# Minibinder design against a homoserine dehydrogenase NAD binding domain

The target was homoserine dehydrogenase, NAD binding domain protein, from Betaproteobacteria.

Target sequence: MMKPVNIGILGLGTVGRGTAEVLRANAAEISRRLGRAVNVFMVSTRDEAKARAACPPETLITTDPFEVVRHPEVDIVVEVFGGTEAAKELVLEAIRHGKHVVTANKKLLAEYGSEVFALAEEKT

Starting binder: PPSIPIRLEEILLEILLERYGDDPEIRRAAESGLRRLRDPRYRAARRRVGIAPPAEVLEEIDRKRRQ

In silico complex, binder last:
Amino acid sequence: MMKPVNIGILGLGTVGRGTAEVLRANAAEISRRLGRAVNVFMVSTRDEAKARAACPPETLITTDPFEVVRHPEVDIVVEVFGGTEAAKELVLEAIRHGKHVVTANKKLLAEYGSEVFALAEEKT
Amino acid sequence: PPSIPIRLEEILLEILLERYGDDPEIRRAAESGLRRLRDPRYRAARRRVGIAPPAEVLEEIDRKRRQ
Repeated sequence: MMKPVNIGILGLGTVGRGTAEVLRANAAEISRRLGRAVNVFMVSTRDEAKARAACPPETLITTDPFEVVRHPEVDIVVEVFGGTEAAKELVLEAIRHGKHVVTANKKLLAEYGSEVFALAEEKT
Repeated sequence: PPSIPIRLEEILLEILLERYGDDPEIRRAAESGLRRLRDPRYRAARRRVGIAPPAEVLEEIDRKRRQ
């Protein structure tokens, strides 16, 4: 069987939990259309205890978002961290490590989008 | 064929439209996301960077889950 697609989520606030819920609630249909399973492999959060209670035991939890973007097993990074400078650094680092990045951060894209897309294009 | 991450992004937007599209905000965001994902001018950069639905949409999904 093919390897799962591993997702790393930066932030487990309401946006991050919404992301995880769509993936969980639709896991079978996503797998059917994609031809591969999709796992929430790793999350970064400020509240480890709350995340541990909310996540399956196999999900890795860290307080350091750079651990997520650098992890060799993470394929896709979902940036729902917020802010601008810190989020930009995380997105650029993820791209440098060959990750596909999905972001919900409109302010990041407005302020640093040119830089982000330039690096993304270079790495293709 | 699109890369696995781009295909996954497409599938998620389609599911949002199909399963959550009765909410006009979610429908609009999913339709906008699909148009952007399919825009040829976006194709090279798109291989590494996607744009998620707006935060308000993802927050709404979380709120609906809790009810």

All structures and effects on binding described here were computed rather than measured.

## Round 1: E59D, I61Q

With E59D and I61Q, predicted affinity was far lower. E59 had hydrogen-bonded to target T14 and touched V15, while I61 had rested against target V22. The variant could not be placed reliably, so whether the shorter acid or the lost hydrophobic side chain mattered more was unclear.

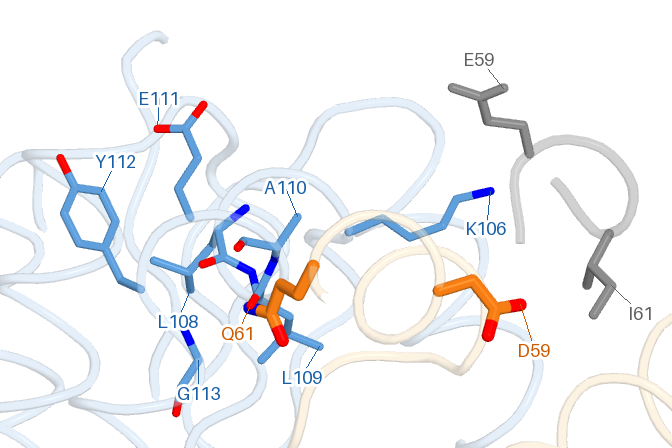
E59D and I61Q overlaid on the parent's pose, with old side chains gray, new ones orange and target residues, including K106, L109 and Y112, blue. Here and below, any dashes link polar atoms that lie close in one sampled model; the text follows the consensus of the predictions, so the two can differ.

## Round 2: R19Y, E56D

R19Y and E56D had a strongly negative predicted effect. R19 had hydrogen-bonded to target N26 and the A25 backbone, whereas tyrosine only grazed target E29 and R33. Position 56 made no lasting contact either way, making R19Y the likelier cause. Binder R47 also lost its backbone bond to target H100.

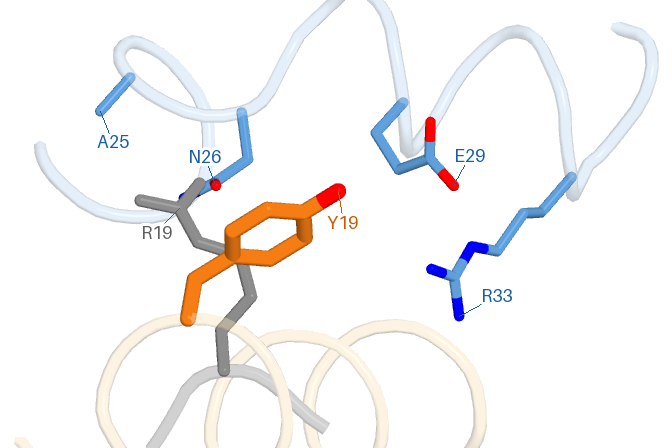
R19Y with target A25, N26, E29 and R33.

## Round 3: I6W, L12T, A52Q

Predicted affinity was essentially unchanged by I6W, L12T and A52Q. Threonine gave up leucine's contacts with target L23 and I30, while W6 found no stable partner. Q52 kept its backbone bond to target T103, reached V102 and hydrogen-bonded to T19, possibly offsetting the loss. The edits were not retained.

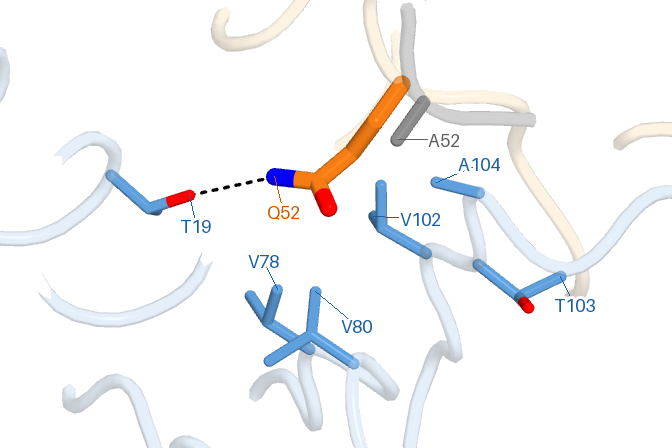
A52Q with target T19, V102, T103 and A104.

## Round 4: A44L, A55Y

The predicted effect of A44L and A55Y was neutral. A55 had only brushed target V15, and tyrosine lay against V15, A104 and N105. L44 stayed clear of the target. There appeared to be room for a ring at position 55, but the pair brought no advantage and was dropped.

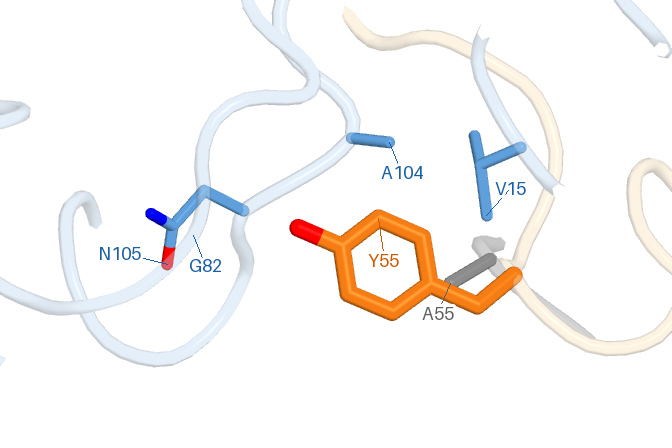
A55Y with target V15, G82, A104 and N105.

## Round 5: R7A, R46H

R7A and R46H gave higher predicted affinity and entered the parent sequence. Alanine surrendered most of R7's contact with target L34. R46 had scarcely reached target H100, but histidine settled against F117, and binder E9 gained contact with target V102. A ring suits an aromatic neighbour, which may explain the gain, though neither edit was tried alone.

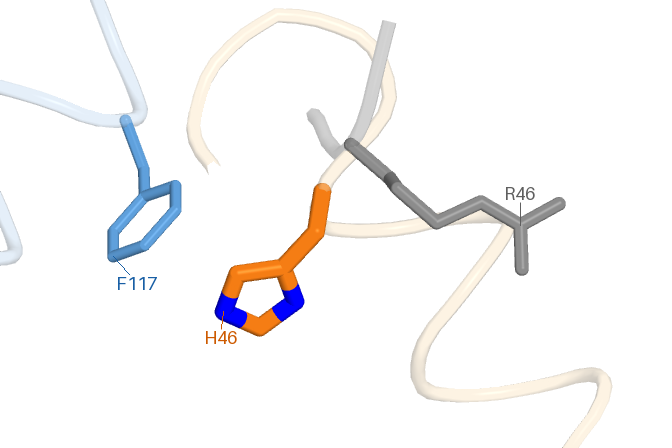
R46H beside target F117.

## Round 6: L8R, D62Y

Predicted affinity was much lower after L8R and D62Y, and the model gave no dependable binding geometry. L8 had nestled against target L34 and V38, a nonpolar patch poorly suited to a charge. D62 had touched target T14 and formed a salt bridge with R17, which tyrosine cannot make. Either change could have been responsible.

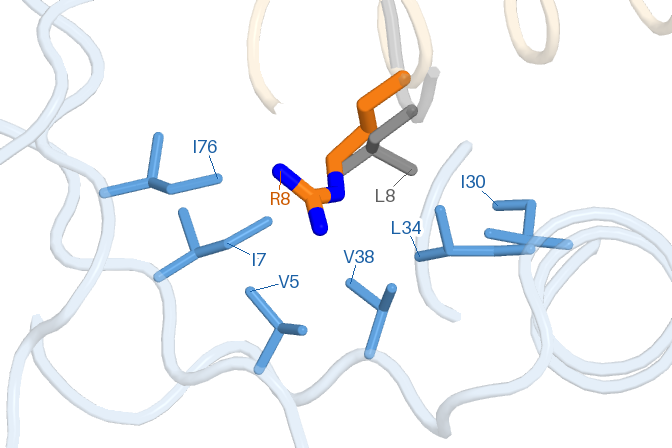
L8R among target I7, I30, L34, V38 and I76.

## Round 7: E9K, E14M, E59K

For E9K, E14M and E59K, the predicted effect was strongly negative. In the parent sequence, E9 touched target V102, E14 formed a salt bridge with target R33, and E59 hydrogen-bonded to target T14. The variant's placement was uncertain, but replacing these acids plausibly cost both polar interactions.

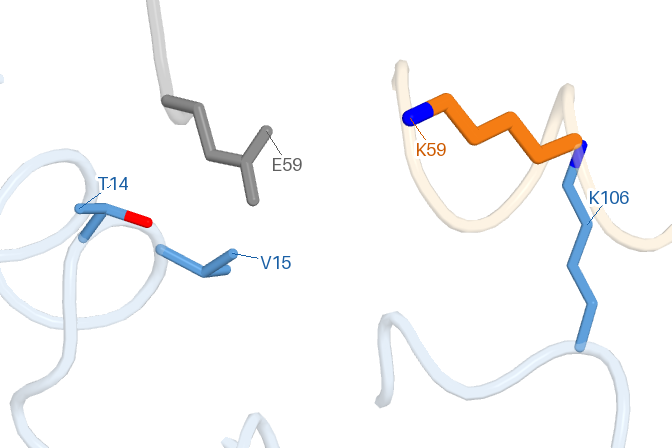
E59K overlaid on the parent's pose, with target T14, V15 and K106.

## Round 8: E9I, E18R, E59N

E9I, E18R and E59N left predicted affinity far lower. I9 preserved the contact with target V102. R18 traded a salt bridge with target R33 for one with E29, but put a positive charge close to R33. The shorter N59 lost the hydrogen bond to target T14. Binder I4 and L8 also left target L34, suggesting that the first helix had shifted.

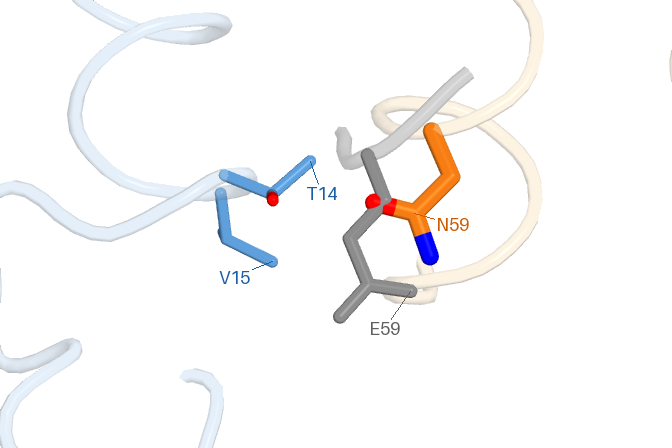
E59N with target T14 and V15.

## Round 9: E14A, A52I

The predicted effect of E14A with A52I was large and negative. Alanine removed the salt bridge to target R33. I52 kept its backbone bond and added contacts with target V102 and T103, yet binder I4, P5 and L8 each lost a hydrophobic contact. The missing charge, or a branched side chain crowding the target's strand, may have unsettled the fit.

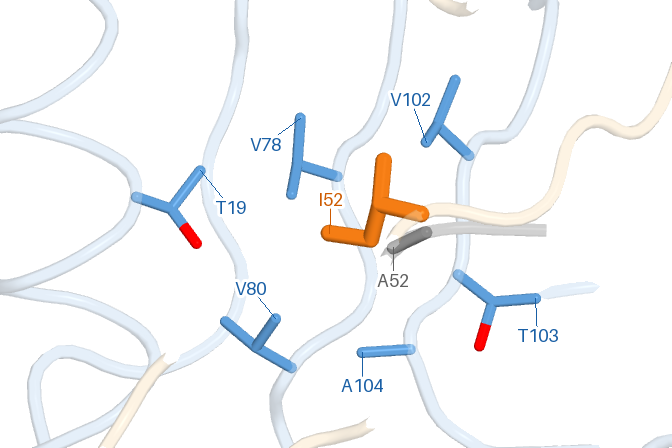
A52I with target T19, V102, T103 and A104.

## Round 10: L8I, I15M, E18D

L8I, I15M and E18D produced much lower predicted affinity. L8 had contacted target L34 and V38, I15 had lain along target N26 and E29, and E18 had paired with target R33. All three edits were chemically conservative, hinting that this helix face depended on side-chain shape and reach. The modelled complex was too uncertain to say more.

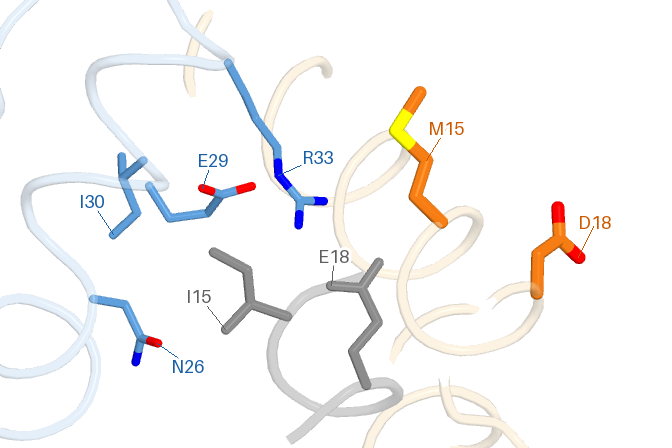
I15M and E18D overlaid on the parent's pose, with target N26, E29, I30 and R33.

## Round 11: Y20H, G50A, E60V

Y20H, G50A and E60V had a positive predicted effect and were carried forward. Positions 20 and 60 had no persistent target contact before or after. A50 kept glycine's backbone bonds to target V101 and T103, and may have steadied the binder's strand by limiting its flexibility. Binder V49 gained target I95, while the first helix exchanged some contacts: I4 and L8 left target L34, and I4 and I15 reached target V5 and I30, respectively.

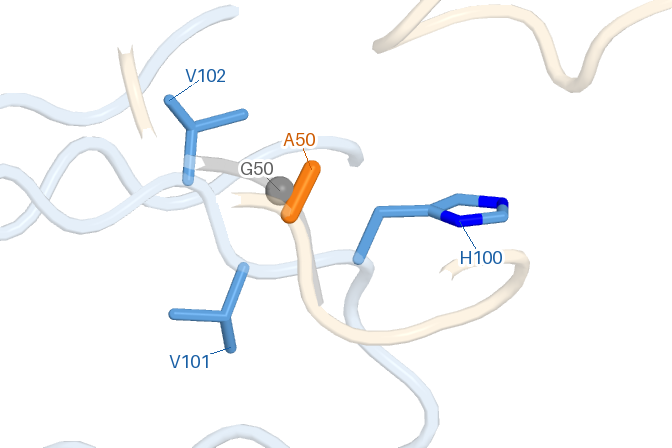
G50A beside target H100, V101 and V102.

## Round 12: L12D, R47H, A55M

With L12D, R47H and A55M, predicted affinity ended up far lower. D12 lost leucine's contacts with target L23 and I30 and sat against V22. H47 added a hydrogen bond to target T124, and M55 extended beyond target V15 to V78, V80 and A104. The cost of placing a charge at position 12 against a hydrophobic surface probably outweighed these additions.

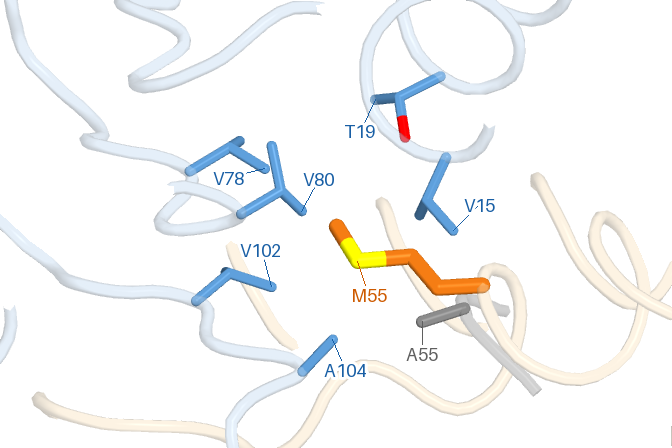
A55M with target V15, V78, V80 and A104.

## Round 13: L12M, A45T

Predicted affinity was higher with L12M and A45T, and both joined the parent sequence. Leucine had contacted target L23 and I30, whereas methionine spanned T19, V22 and L23. Binder L8 also reached target L23. Position 45 remained at the fringe of target F117, so the flexible, nonpolar methionine seemed the likelier contributor.

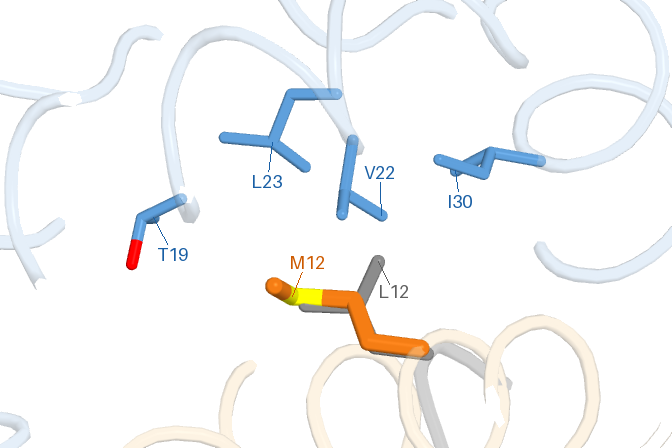
L12M with target T19, V22, L23 and I30.

## Round 14: R19K, P53A

The predicted effect of R19K and P53A was positive, and both were kept. By now R19 only skimmed target A25 and N26, and lysine likewise skimmed N26. Position 53 stayed off the target, although neighbouring A52 gained contact with target T103 and binder E9 lost target V102. Removing proline may have relaxed the backbone, but the contacts offered no clear explanation.

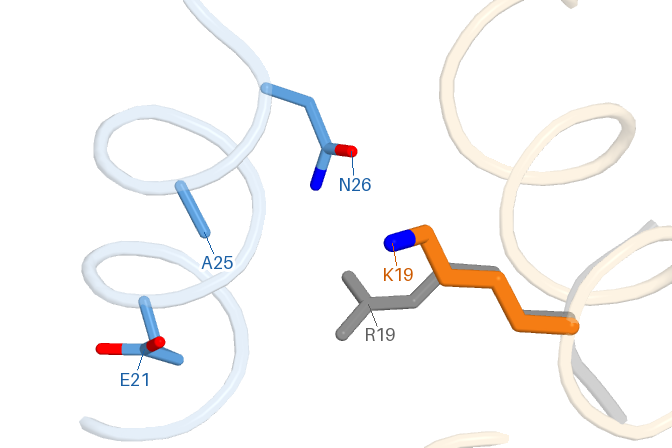
R19K with target E21, A25 and N26.

## Round 15: A7L, M12Y

A7L and M12Y resulted in lower predicted affinity. Position 7 stayed marginal to target L34. Y12 kept methionine's partners and hydrogen-bonded to the backbone of target G18 and T19. However, binder L8, E14 and A52 lost close contact with target L23, R33 and T103, respectively, suggesting that the rigid ring displaced other parts of the interface.

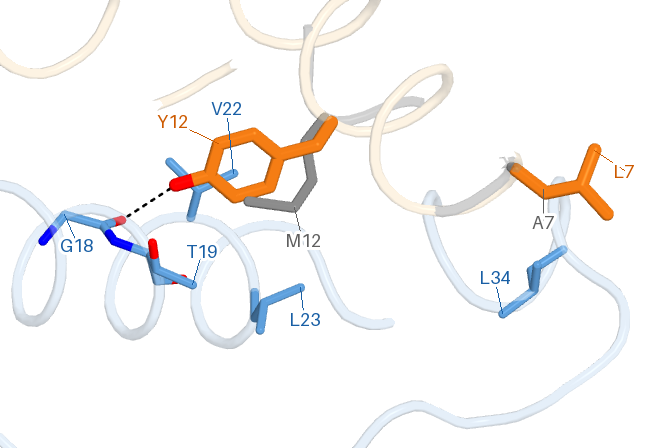
M12Y and A7L with target G18, T19, V22, L23 and L34.

## Round 16: A50V, L58S

For A50V and L58S, predicted affinity was much lower. V50 maintained the backbone bonds to target V101 and T103. L58 had covered target G18, whereas serine only brushed V22, and binder L8 and M12 each lost a contact. New polar interactions elsewhere did not compensate. Uncovering the target helix was a plausible cause, though valine's bulk could also have contributed.

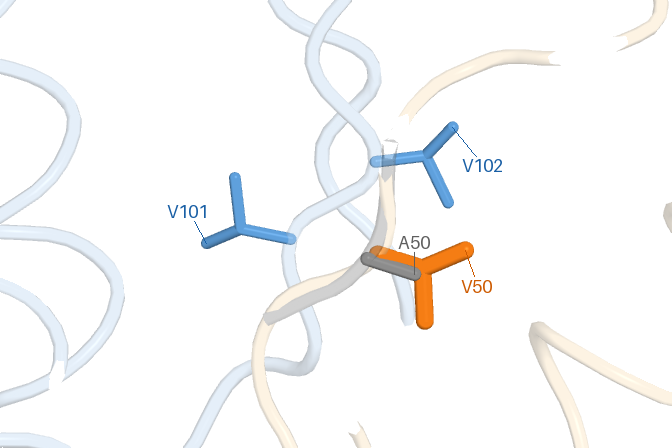
A50V beside target V101 and V102.

## Round 17: P5S, L58F

P5S and L58F made no appreciable difference to predicted affinity. Phenylalanine widened leucine's contact with target G18 to include V15, T19 and V22. S5 kept target I76 but lost H100, while binder I4 picked up both, along with target L34. Gains and losses may have cancelled, and the parent sequence stood.

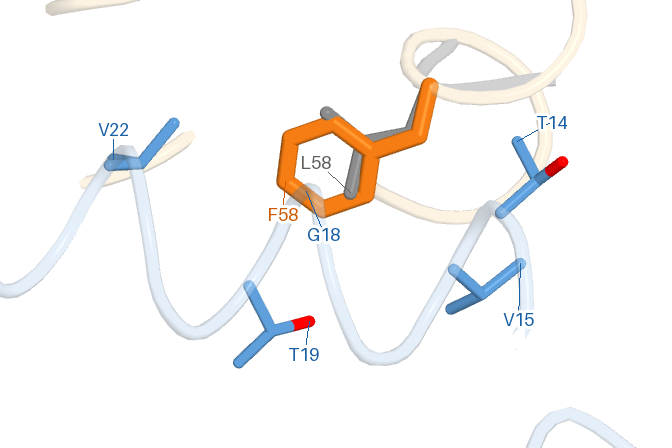
L58F with target V15, G18, T19 and V22.

## Round 18: L8H, R48Y, D62E

L8H, R48Y and D62E had a large negative predicted effect. H8 still met target L23 and V38, but brought polar atoms to that greasy patch. Y48 kept the backbone bond to target V101 and added contacts with H100 and T124, while binder R47 lost its bond to target H100. The longer E62 lost aspartate's hydrogen bond to target T14. Any of these could have contributed.

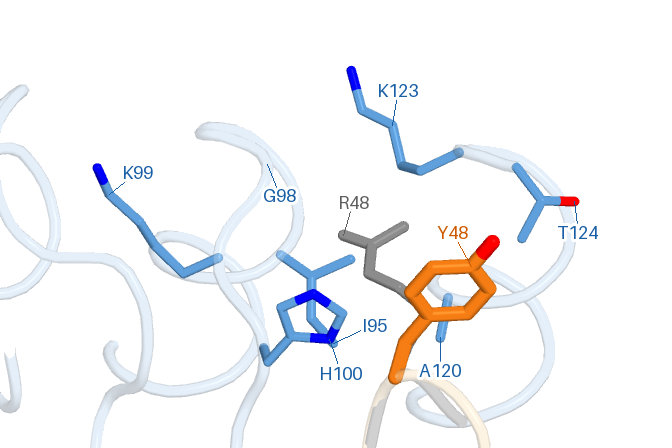
R48Y with target H100, A120, K123 and T124.

## Round 19: E9R, L58V

After E9R and L58V, predicted affinity was far lower. R9 pressed against target V102, which glutamate had only grazed, and V58 touched target V15 as well as G18. Binder L8 and M12 lost target L23 and T19, respectively. A charge beside a hydrophobic strand, or valine's shorter reach and weaker helix preference, might account for the drop.

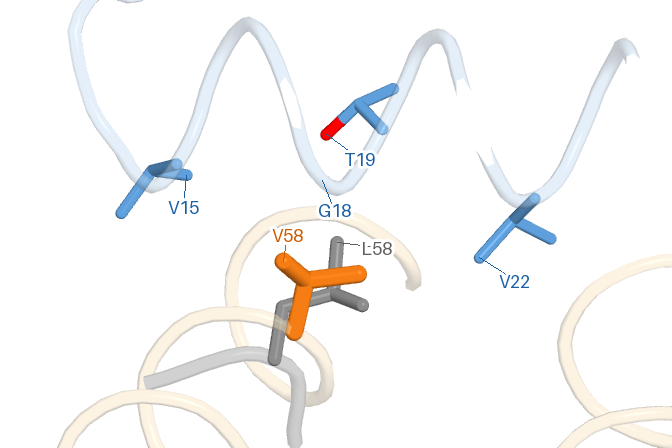
L58V with target V15, G18, T19 and V22.

## The final design and what the predictions favored

The best design came from round 14 and carried R7A, L12M, R19K, Y20H, A45T, R46H, G50A, P53A and E60V. Its interface was modelled with confidence, and its predicted affinity was far higher than the starting binder's.

Final sequence: PPSIPIALEEIMLEILLEKHGDDPEIRRAAESGLRRLRDPRYRATHRRVAIAAPAEVLEVIDRKRRQ

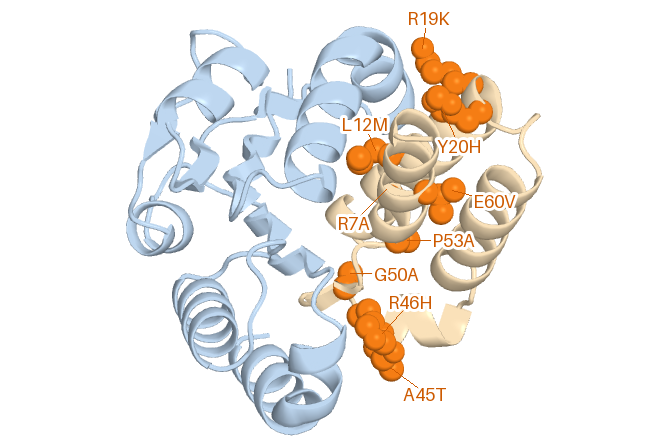
The final complex, with the target pale blue, the binder pale orange and side chains that differ from the start as orange spheres.

Edits always came in groups, so preferences at single positions remained inferences. On the binder's first helix, the predictions favored nonpolar L8, I11, M12 and I15 against the target surface around V22, L23, I30, L34 and V38, with E14 paired to target R33. Methionine fared best at position 12, where threonine was tolerated and variants with aspartate or tyrosine fell back.

In the middle of the binder, they favored backbone bonds from positions 47, 48, 50 and 52 to target H100, V101 and T103. Small alanines suited positions 50 and 52, although 52 also accepted glutamine, while H46 and V49 covered target F117. On the last helix, they favored a large hydrophobic side chain at 58, leucine or phenylalanine, over target G18, with E59 and D62 beside target V15 and T14.

The predictions argued against charge at positions 8 and 12, β-branched residues at 50, 52 and 58, and serine at 58. Every variant that replaced L8, E9, E14, E18, E59 or D62 had far lower predicted affinity, so these were the residues to leave alone.